# Mutating an antibody against a cytochrome b5 heme-binding domain

The surface this antibody Fv covers combines an acidic helical stretch, neighbouring hydrophobic side chains and part of a glutamate-rich tail. It belongs to a eukaryotic cytochrome b5 heme-binding domain-containing protein. All structures here are predictions, and every outcome is computed from them rather than measured.

Target: MADKLISAAEVAKHTTAESCWVTLYGKVYDITEFLPSHPGGSKIILQLAGADATEEYDPIHPPGTLEENLKPEALLGSIDPATVEEEAPQKEETKVQSSK

Starting design: VH: QVQLVQSGAEVKKPGASVKVSCKASGYTAVFDQTSWVRQAPGQGIEWMGWIYLNIGATNYAQKVQGRVTMTTDRSTSTAYMDLRSLRSDDTAVYYCARRLSFLIRPNRRFRRVLVWGQGTTVTVSS VL: DVVMTQSPLSLPVTLGQPASISCRSSQSLRRYDGPPRLNWFQQRPGQSPRRLIYKASYRASGVPDRFSGSGSGTDFTLKISRVEAEDVGFYYCMQDLYPPYTFGGGTKVEIK

The predicted pose of the binder on its target:
Amino acid sequence: MADKLISAAEVAKHTTAESCWVTLYGKVYDITEFLPSHPGGSKIILQLAGADATEEYDPIHPPGTLEENLKPEALLGSIDPATVEEEAPQKEETKVQSSK
Amino acid sequence: QVQLVQSGAEVKKPGASVKVSCKASGYTAVFDQTSWVRQAPGQGIEWMGWIYLNIGATNYAQKVQGRVTMTTDRSTSTAYMDLRSLRSDDTAVYYCARRLSFLIRPNRRFRRVLVWGQGTTVTVSS
Amino acid sequence: DVVMTQSPLSLPVTLGQPASISCRSSQSLRRYDGPPRLNWFQQRPGQSPRRLIYKASYRASGVPDRFSGSGSGTDFTLKISRVEAEDVGFYYCMQDLYPPYTFGGGTKVEIK
Repeated sequence: MADKLISAAEVAKHTTAESCWVTLYGKVYDITEFLPSHPGGSKIILQLAGADATEEYDPIHPPGTLEENLKPEALLGSIDPATVEEEAPQKEETKVQSSK
Repeated sequence: QVQLVQSGAEVKKPGASVKVSCKASGYTAVFDQTSWVRQAPGQGIEWMGWIYLNIGATNYAQKVQGRVTMTTDRSTSTAYMDLRSLRSDDTAVYYCARRLSFLIRPNRRFRRVLVWGQGTTVTVSS
Repeated sequence: DVVMTQSPLSLPVTLGQPASISCRSSQSLRRYDGPPRLNWFQQRPGQSPRRLIYKASYRASGVPDRFSGSGSGTDFTLKISRVEAEDVGFYYCMQDLYPPYTFGGGTKVEIK
């Protein structure tokens, strides 16, 4: 179960309060059931849903936070590294200015 | 392009306080962690602490614990560092460095950058 | 605190030749199976630092591909494949996993 490889595209489908997945440290978690209980609110998680949120998660949460707050069943598997596009900066002409 | 602009140079006497600002422009980020670091003349770089703009959580280095307060103004995207009870060994260039995450549509990916301010020279002398 | 040890402290190089800077941390910079939280910064004379490498091996935006990073766990290397005149300055490694975030002592790169 935890050895299952999950594509980045599959994770990206799960971006709603009814089905919310995130990738953390290469593992894919279904955090749908946890959303209402998150102390920082559900909105910030939903902004990160469907994506790798390790960089935003890591500096805030002490070790052990995942285990203390998520049921073992929340761990769905591992991200398939072949399907992950590197988080590289946009090329020089791409505009990532404010969203319209 | 994100640009950070820090407040101007300051000259202070021992015992005074200084408040340095760091304003970001040209962006709306979903994540903003602002670190403050300093570099004494001819020395390396020392981390002073960080603050998360959106939630106000802080972490201060032991050496400045009790003398530093970091705050934010979300409406202007400005971070502040207030250092009190200044000593001559607080003389340094103070930098803000901001880790920013932007949501890239439609693929739900993030563009993550680290941007440095231009630095603020604080001189503490009798 | 995580101690970051850089070597060499001074690195005179010939234009067009490679350069290599080492950084060692006193403990692992990985949490779980994540990438190492190791950064390399360049500080040209009179300028603010700029990030060259993050997560040990990822090049920051606008950084020339002659810069590369490698390493795992506790041992890390920054390489410049062919040094150019604009590469003069100080280079720092920095860990951003465990507060207080800590920098190496720096490496001065200069053209001989």

H: marks the binder's heavy chain and L: its light chain, while unprefixed residues belong to the target. Numbering is sequential along each chain, not an antibody scheme. Each mutant is made from, and compared with, the best design so far.

## 1. H:R112→N

H:R112 in CDR-H3 forms salt bridges with E56 and E87, lies against E55 and hydrogen-bonds to the D52 backbone. The predicted effect of asparagine is negative, so arginine stays. The mutant cannot be placed on the target with confidence. A short, neutral side chain probably lacks both the reach and the charge for this acidic cluster.

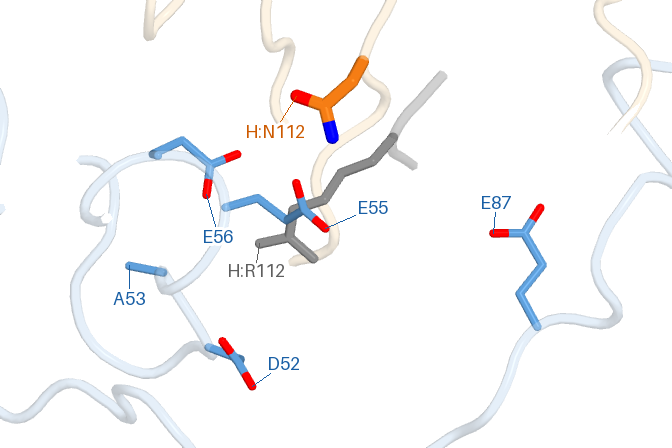
H:R112→N near D52, A53, E55, E56 and E87, with the old side chain in gray, the new one in orange and target residues in blue. Only one of the repeated predictions is pictured each time, with dashes for its possible hydrogen bonds; some don't hold up in repeat predictions, and the text doesn't count them.

## 2. L:L97→V

L:L97 in CDR-L3 only grazes D58. With valine, the modelled interaction is about as strong as before, and the mutation is not kept. Valine has no consistent partner, though the pose moves and L:S61 meets K91. The leucine was probably contributing little.

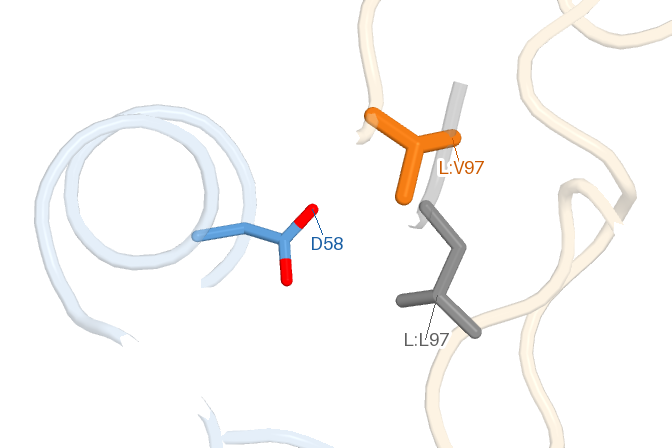
L:L97→V shown with D58.

## 3. H:R111→K

H:R111 in CDR-H3 rests against Q90 in the tail. Lysine comes out about level in the prediction, so arginine remains. The binder shifts and the lysine finds no lasting contact, which suggests that touching Q90 is dispensable.

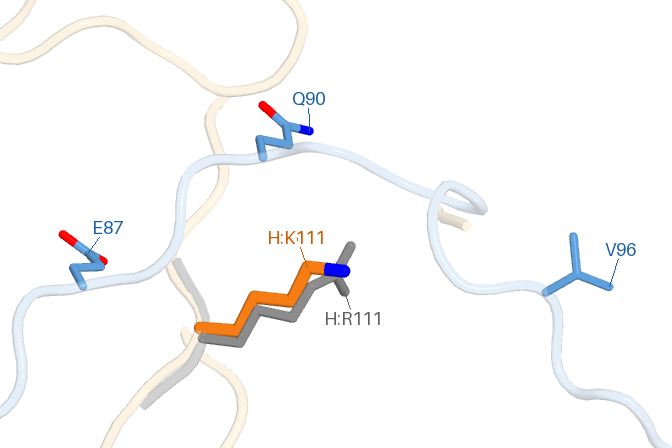
H:R111→K shown with E87, Q90 and V96.

## 4. L:Y32→F

L:Y32 in CDR-L1 sits against Y25. Removing its hydroxyl is expected to make little difference, and tyrosine is retained. Phenylalanine still meets Y25 in a shifted pose, so the ring appears sufficient for this contact.

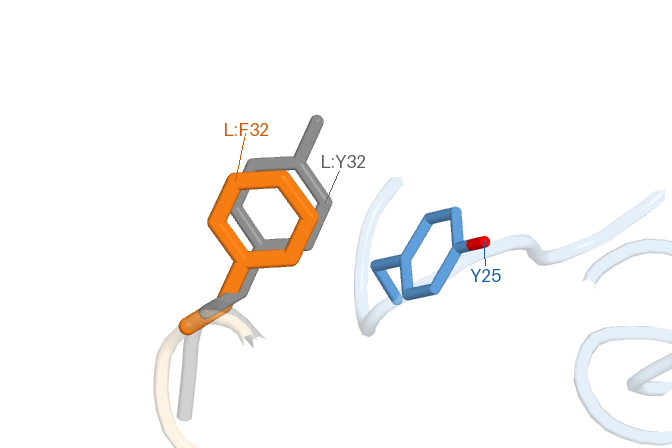
L:Y32→F beside Y25, with the old binder overlaid on the new pose.

## 5. H:F110→G

H:F110 in CDR-H3 covers L48 and A51, where a target helix runs into a loop. With glycine the modelled interaction gets weaker, and the mutation is dropped. No reliable binding arrangement emerges. Glycine removes the hydrophobic side chain and may also loosen CDR-H3, either of which could explain the loss.

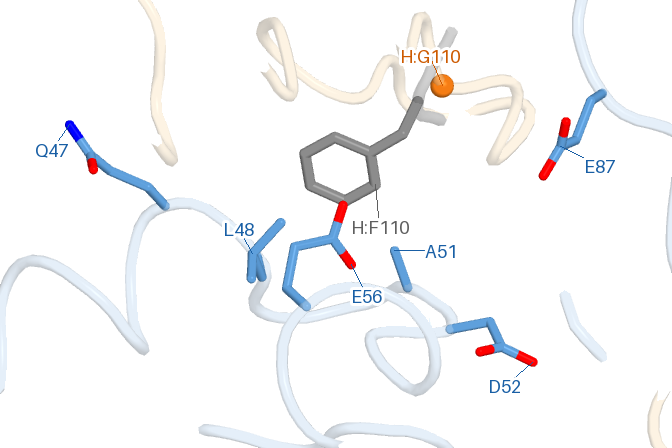
H:F110→G shown with Q47, L48, A51, D52, E56 and E87.

## 6. H:Y52→M

H:Y52 in CDR-H2 leans on I60. The methionine mutant comes out ahead in the prediction and becomes the best design so far. The pose adjusts, and H:M52 touches P59 as well as I60. A flexible, nonpolar side chain plausibly fits this hydrophobic pair better than a ring ending in a hydroxyl.

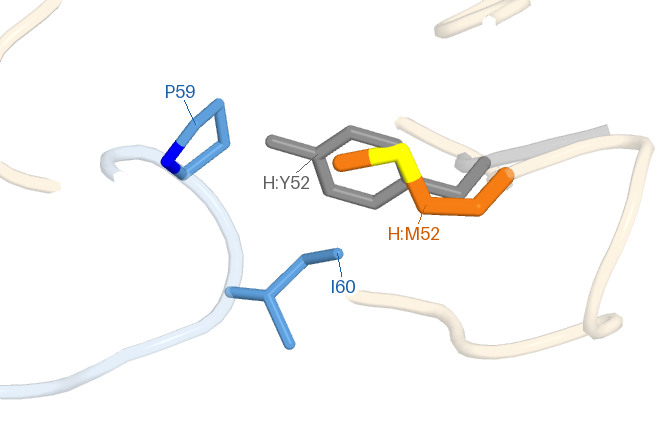
H:Y52→M beside P59 and I60.

## 7. H:F31→L and H:R108→S

H:F31 in CDR-H1 lies against E56. H:R108 in CDR-H3 touches T15 and hydrogen-bonds to the backbone of L46, Q47 and A49. Together, the mutations have a roughly neutral predicted effect, and neither is carried forward.

Leucine keeps the E56 contact, while serine trades the arginine's hydrogen bonds for contact with A12, G50 and A51. As the binder moves, H:V30 and H:L103 reach L48, and H:W50 reaches P59. The new packing may offset the lost bonds, but the two mutations cannot be judged separately.

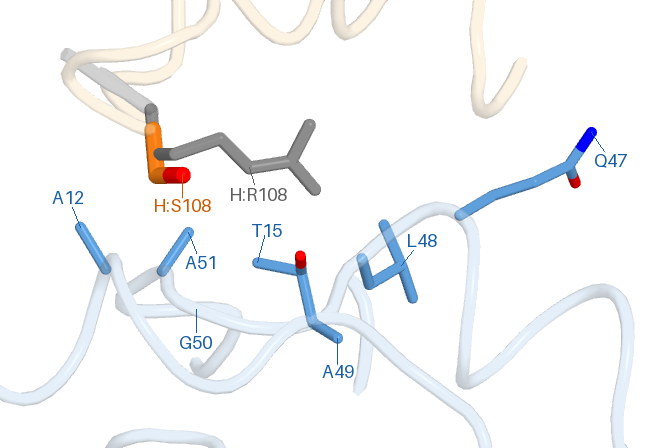
H:R108→S shown with A12, T15, Q47, L48, A49, G50 and A51.

## 8. H:F110→L

Back in CDR-H3, H:F110 still rests on L48 and A51. Leucine is expected to help, and it joins the best design so far.

It keeps both partners, and a change of pose brings H:V30 onto L48. Hydrogen bonds from H:R108 to the Q47 backbone and from L:Y32 to E67 disappear. Given the glycine result, the site seems to need hydrophobic bulk, with a compact branched side chain fitting better than a flat ring.

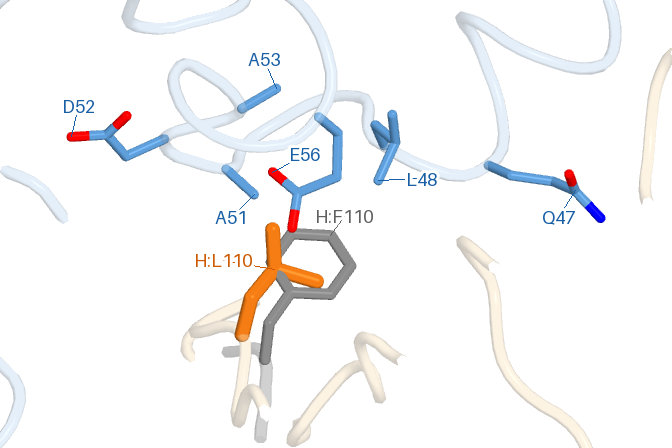
H:F110→L shown with Q47, L48, A51, D52, A53 and E56.

## 9. H:L110→H

The newly placed H:L110 contacts L48 and A51. Histidine comes out behind in the prediction, so leucine stays.

The histidine touches L48 and hydrogen-bonds to the D52 backbone, but gives up A51. H:V30 also leaves L48, and H:R108 leaves A12. The added hydrogen bond apparently cannot make up for putting a polar ring on a nonpolar spot.

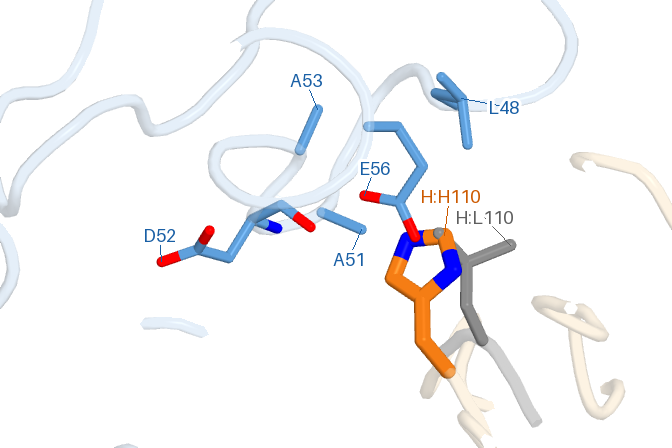
H:L110→H shown with L48, A51, D52, A53 and E56.

## 10. L:Y58→F

L:Y58 in CDR-L2 has no stable contact with the target. The modelled interaction is essentially unchanged with phenylalanine, which is not adopted. The new ring does settle against P89, but packing on a probably flexible tail may be worth little.

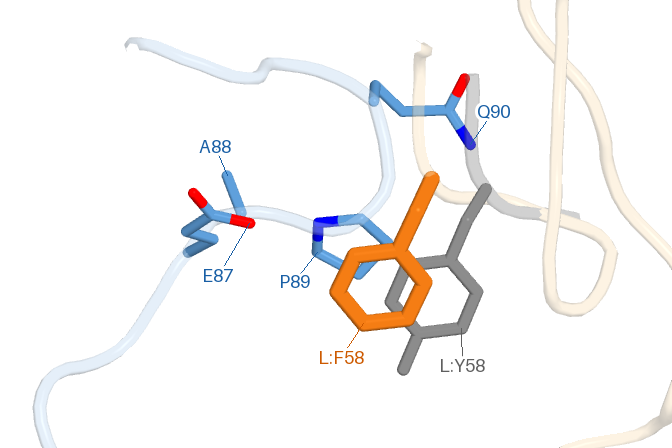
L:Y58→F shown with E87, A88, P89 and Q90.

## 11. L:A60→D

L:A60, also in CDR-L2, makes no persistent target contact. Aspartate is expected neither to help nor to hurt, and alanine remains. Although the pose changes, the aspartate also lacks a partner, so its charge probably sits too far out to matter.

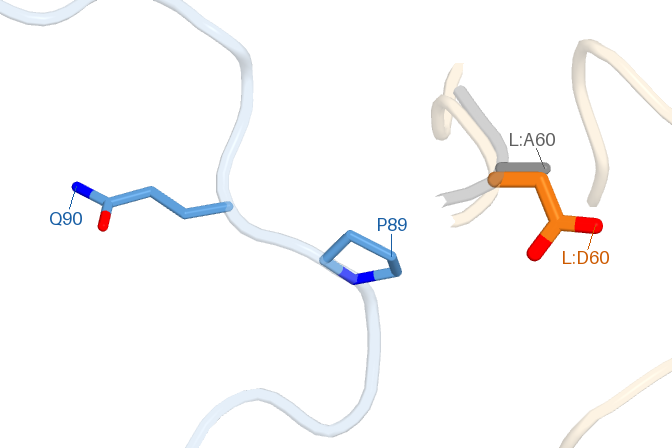
L:A60→D shown with P89 and Q90.

## 12. H:I55→Y

H:I55 in CDR-H2 brushes I44 and I60. The tyrosine mutant finishes about even in the prediction and is set aside.

The larger ring lies against G40 and I44, and the binder repositions. H:W50 gains I60, while L:Y32 hydrogen-bonds to E67 and L:R37 to the E55 backbone. However, H:Q33 and H:M52 lose P59, and H:R99 loses its salt bridge with E55. These gains and losses may simply cancel.

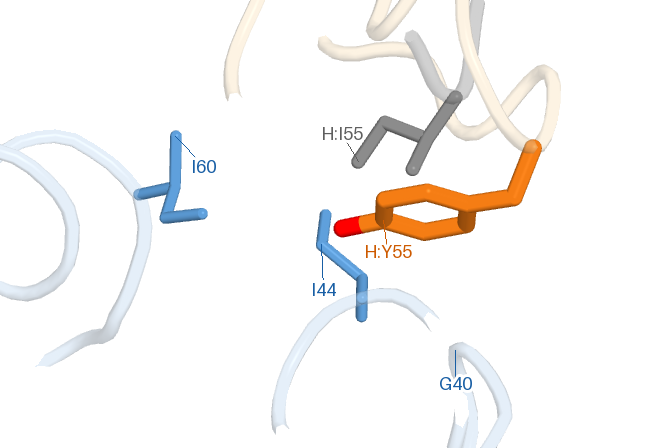
H:I55→Y shown with G40, I44 and I60.

## 13. H:F31→V, H:N54→Q and H:N107→T

H:F31 contacts E56, H:N54 in CDR-H2 skims Q47, and H:N107 in CDR-H3 lightly touches A12 and E85. The predicted effect of the combination is positive, and all three mutations enter the best design so far.

H:V31 meets both L48 and E56, H:Q54 reaches I44, and H:T107 still only grazes A12. In the altered pose H:L110 adds A53. Meanwhile H:V30 loses L48, H:R99 loses a hydrogen bond to the E55 backbone, and H:R109 loses its salt bridge with E85. Closer packing along the I44–L48 helix is a plausible explanation, though no single mutation can be credited.

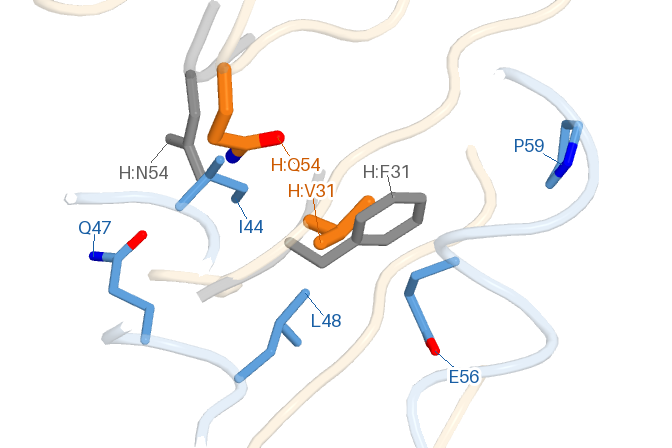
H:F31→V and H:N54→Q shown with I44, Q47, L48, E56 and P59.

## 14. H:Y27→F and L:Y54→E

H:Y27 in CDR-H1 has no regular partner on the target. L:Y54, a framework residue, lies against E87 and hydrogen-bonds to it. The pair leaves the modelled interaction about where it was, and both tyrosines stay.

H:F27 remains out of contact. L:E54 gives up E87 and brings a negative charge near E55, while L:Y58 picks up P89. That like-charge pairing looks unfavorable, and the contacts do not clearly explain why it is tolerated.

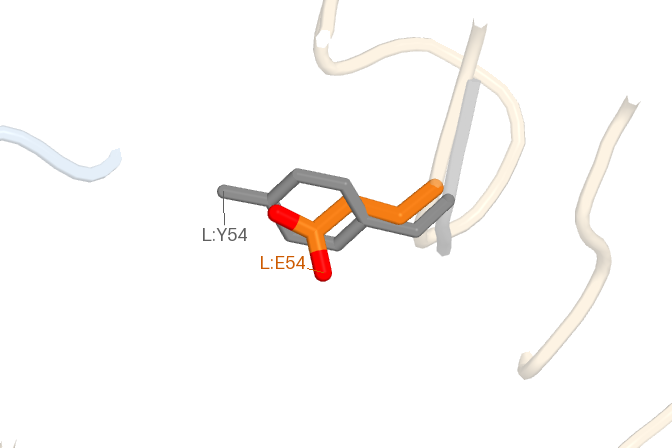
L:Y54→E with the old binder overlaid on the new pose and no target residue close enough to draw.

## 15. H:M52→F and L:R37→L

At this point H:M52 contacts I60, and L:R37 in CDR-L1 forms a salt bridge with D58. With both replaced, the modelled interaction gets stronger, making this mutant the best design so far.

H:F52 spans P59 and I60, while L:L37 has no steady partner. The pose shifts and H:R109 regains its salt bridge with E85. Phenylalanine offers a ring without tyrosine's hydroxyl, which would fit a preference for nonpolar side chains here. Still, the gain belongs to the pair, and it is unclear whether removing L:R37 helps or is merely tolerated.

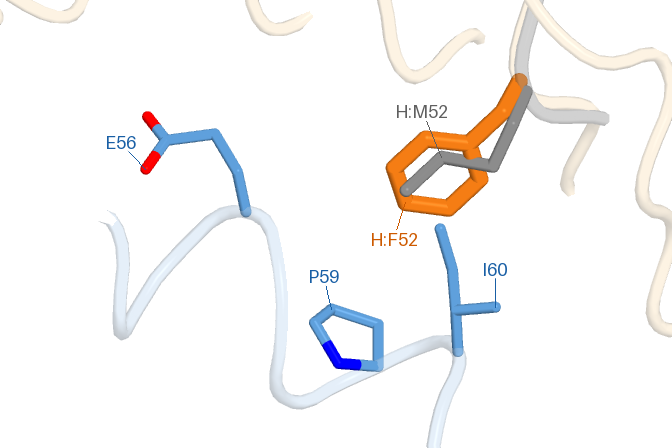
H:M52→F shown with E56, P59 and I60.

## 16. L:S57→N

L:S57 in CDR-L2 makes glancing contact with P89. Asparagine brings no appreciable predicted change and is not kept. In a shifted pose it forms hydrogen bonds with Q90, including one between the backbones. Bonds to an exposed tail may gain little over bonds to water.

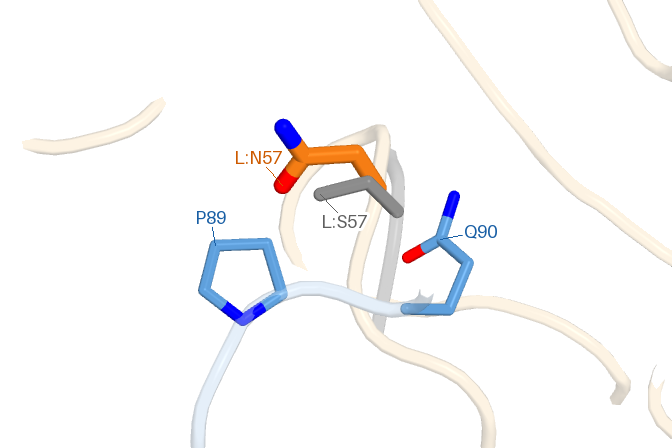
L:S57→N beside P89 and Q90.

## 17. L:R59→H

L:R59 in CDR-L2 just reaches Q90 and K91. Histidine comes out roughly tied in the prediction, so arginine remains. The histidine holds no target contact, while elsewhere L:R31 meets Y25. The original tail contacts were probably too light to matter.

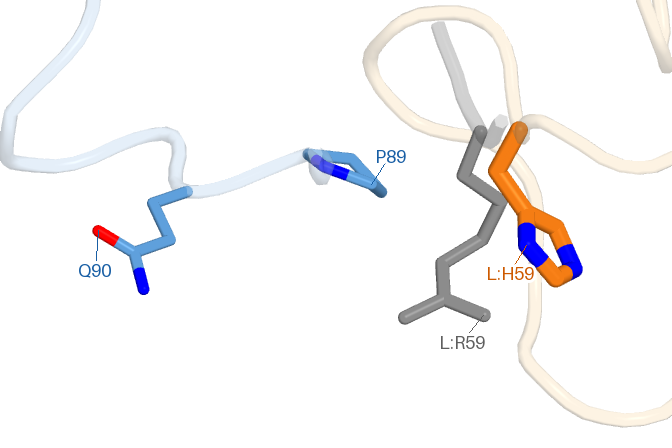
L:R59→H shown with P89 and Q90.

## The resulting design and what the target wants

The overall best is mutant 15, which carries H:F31→V, H:Y52→F, H:N54→Q, H:N107→T, H:F110→L and L:R37→L. It comes out far ahead of the start in the prediction, and its interface is modelled with confidence.

Final design: VH: QVQLVQSGAEVKKPGASVKVSCKASGYTAVVDQTSWVRQAPGQGIEWMGWIFLQIGATNYAQKVQGRVTMTTDRSTSTAYMDLRSLRSDDTAVYYCARRLSFLIRPTRRLRRVLVWGQGTTVTVSS VL: DVVMTQSPLSLPVTLGQPASISCRSSQSLRRYDGPPLLNWFQQRPGQSPRRLIYKASYRASGVPDRFSGSGSGTDFTLKISRVEAEDVGFYYCMQDLYPPYTFGGGTKVEIK

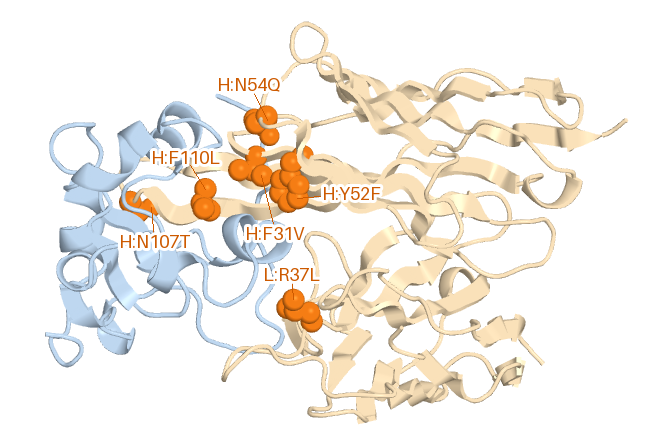
The whole final complex, with the target in pale blue, the binder in pale orange and side chains that differ from the start as orange spheres.

The predictions favor long, positively charged side chains facing E55 and E56. H:R112 bridges both and bonds to the D52 backbone, and replacing it with asparagine is expected to hurt. H:R99 and L:K55 also pair with E55, H:S101 hydrogen-bonds to E56, and L:R31 pairs with D58, although these positions were not varied. Not every salt bridge appears necessary, since the final design does without that of L:R37.

Beside this acidic patch, the predictions favor well-fitted nonpolar side chains. Leucine at H:110 covers L48, A51 and A53, and does better than phenylalanine, whereas glycine and polar histidine are the substitutions to avoid. At H:52, facing P59 and I60, methionine outperforms tyrosine, and phenylalanine appears in the best combination. H:V31 on L48 and H:Q54 on I44 extend the packing, with support only as part of a group.

Extra contacts with the tail around P89 and Q90 bring no clear predicted benefit. The modelled gains point instead to keeping the charged contacts at E55 and E56 while refining the hydrophobic fit around L48, P59 and I60.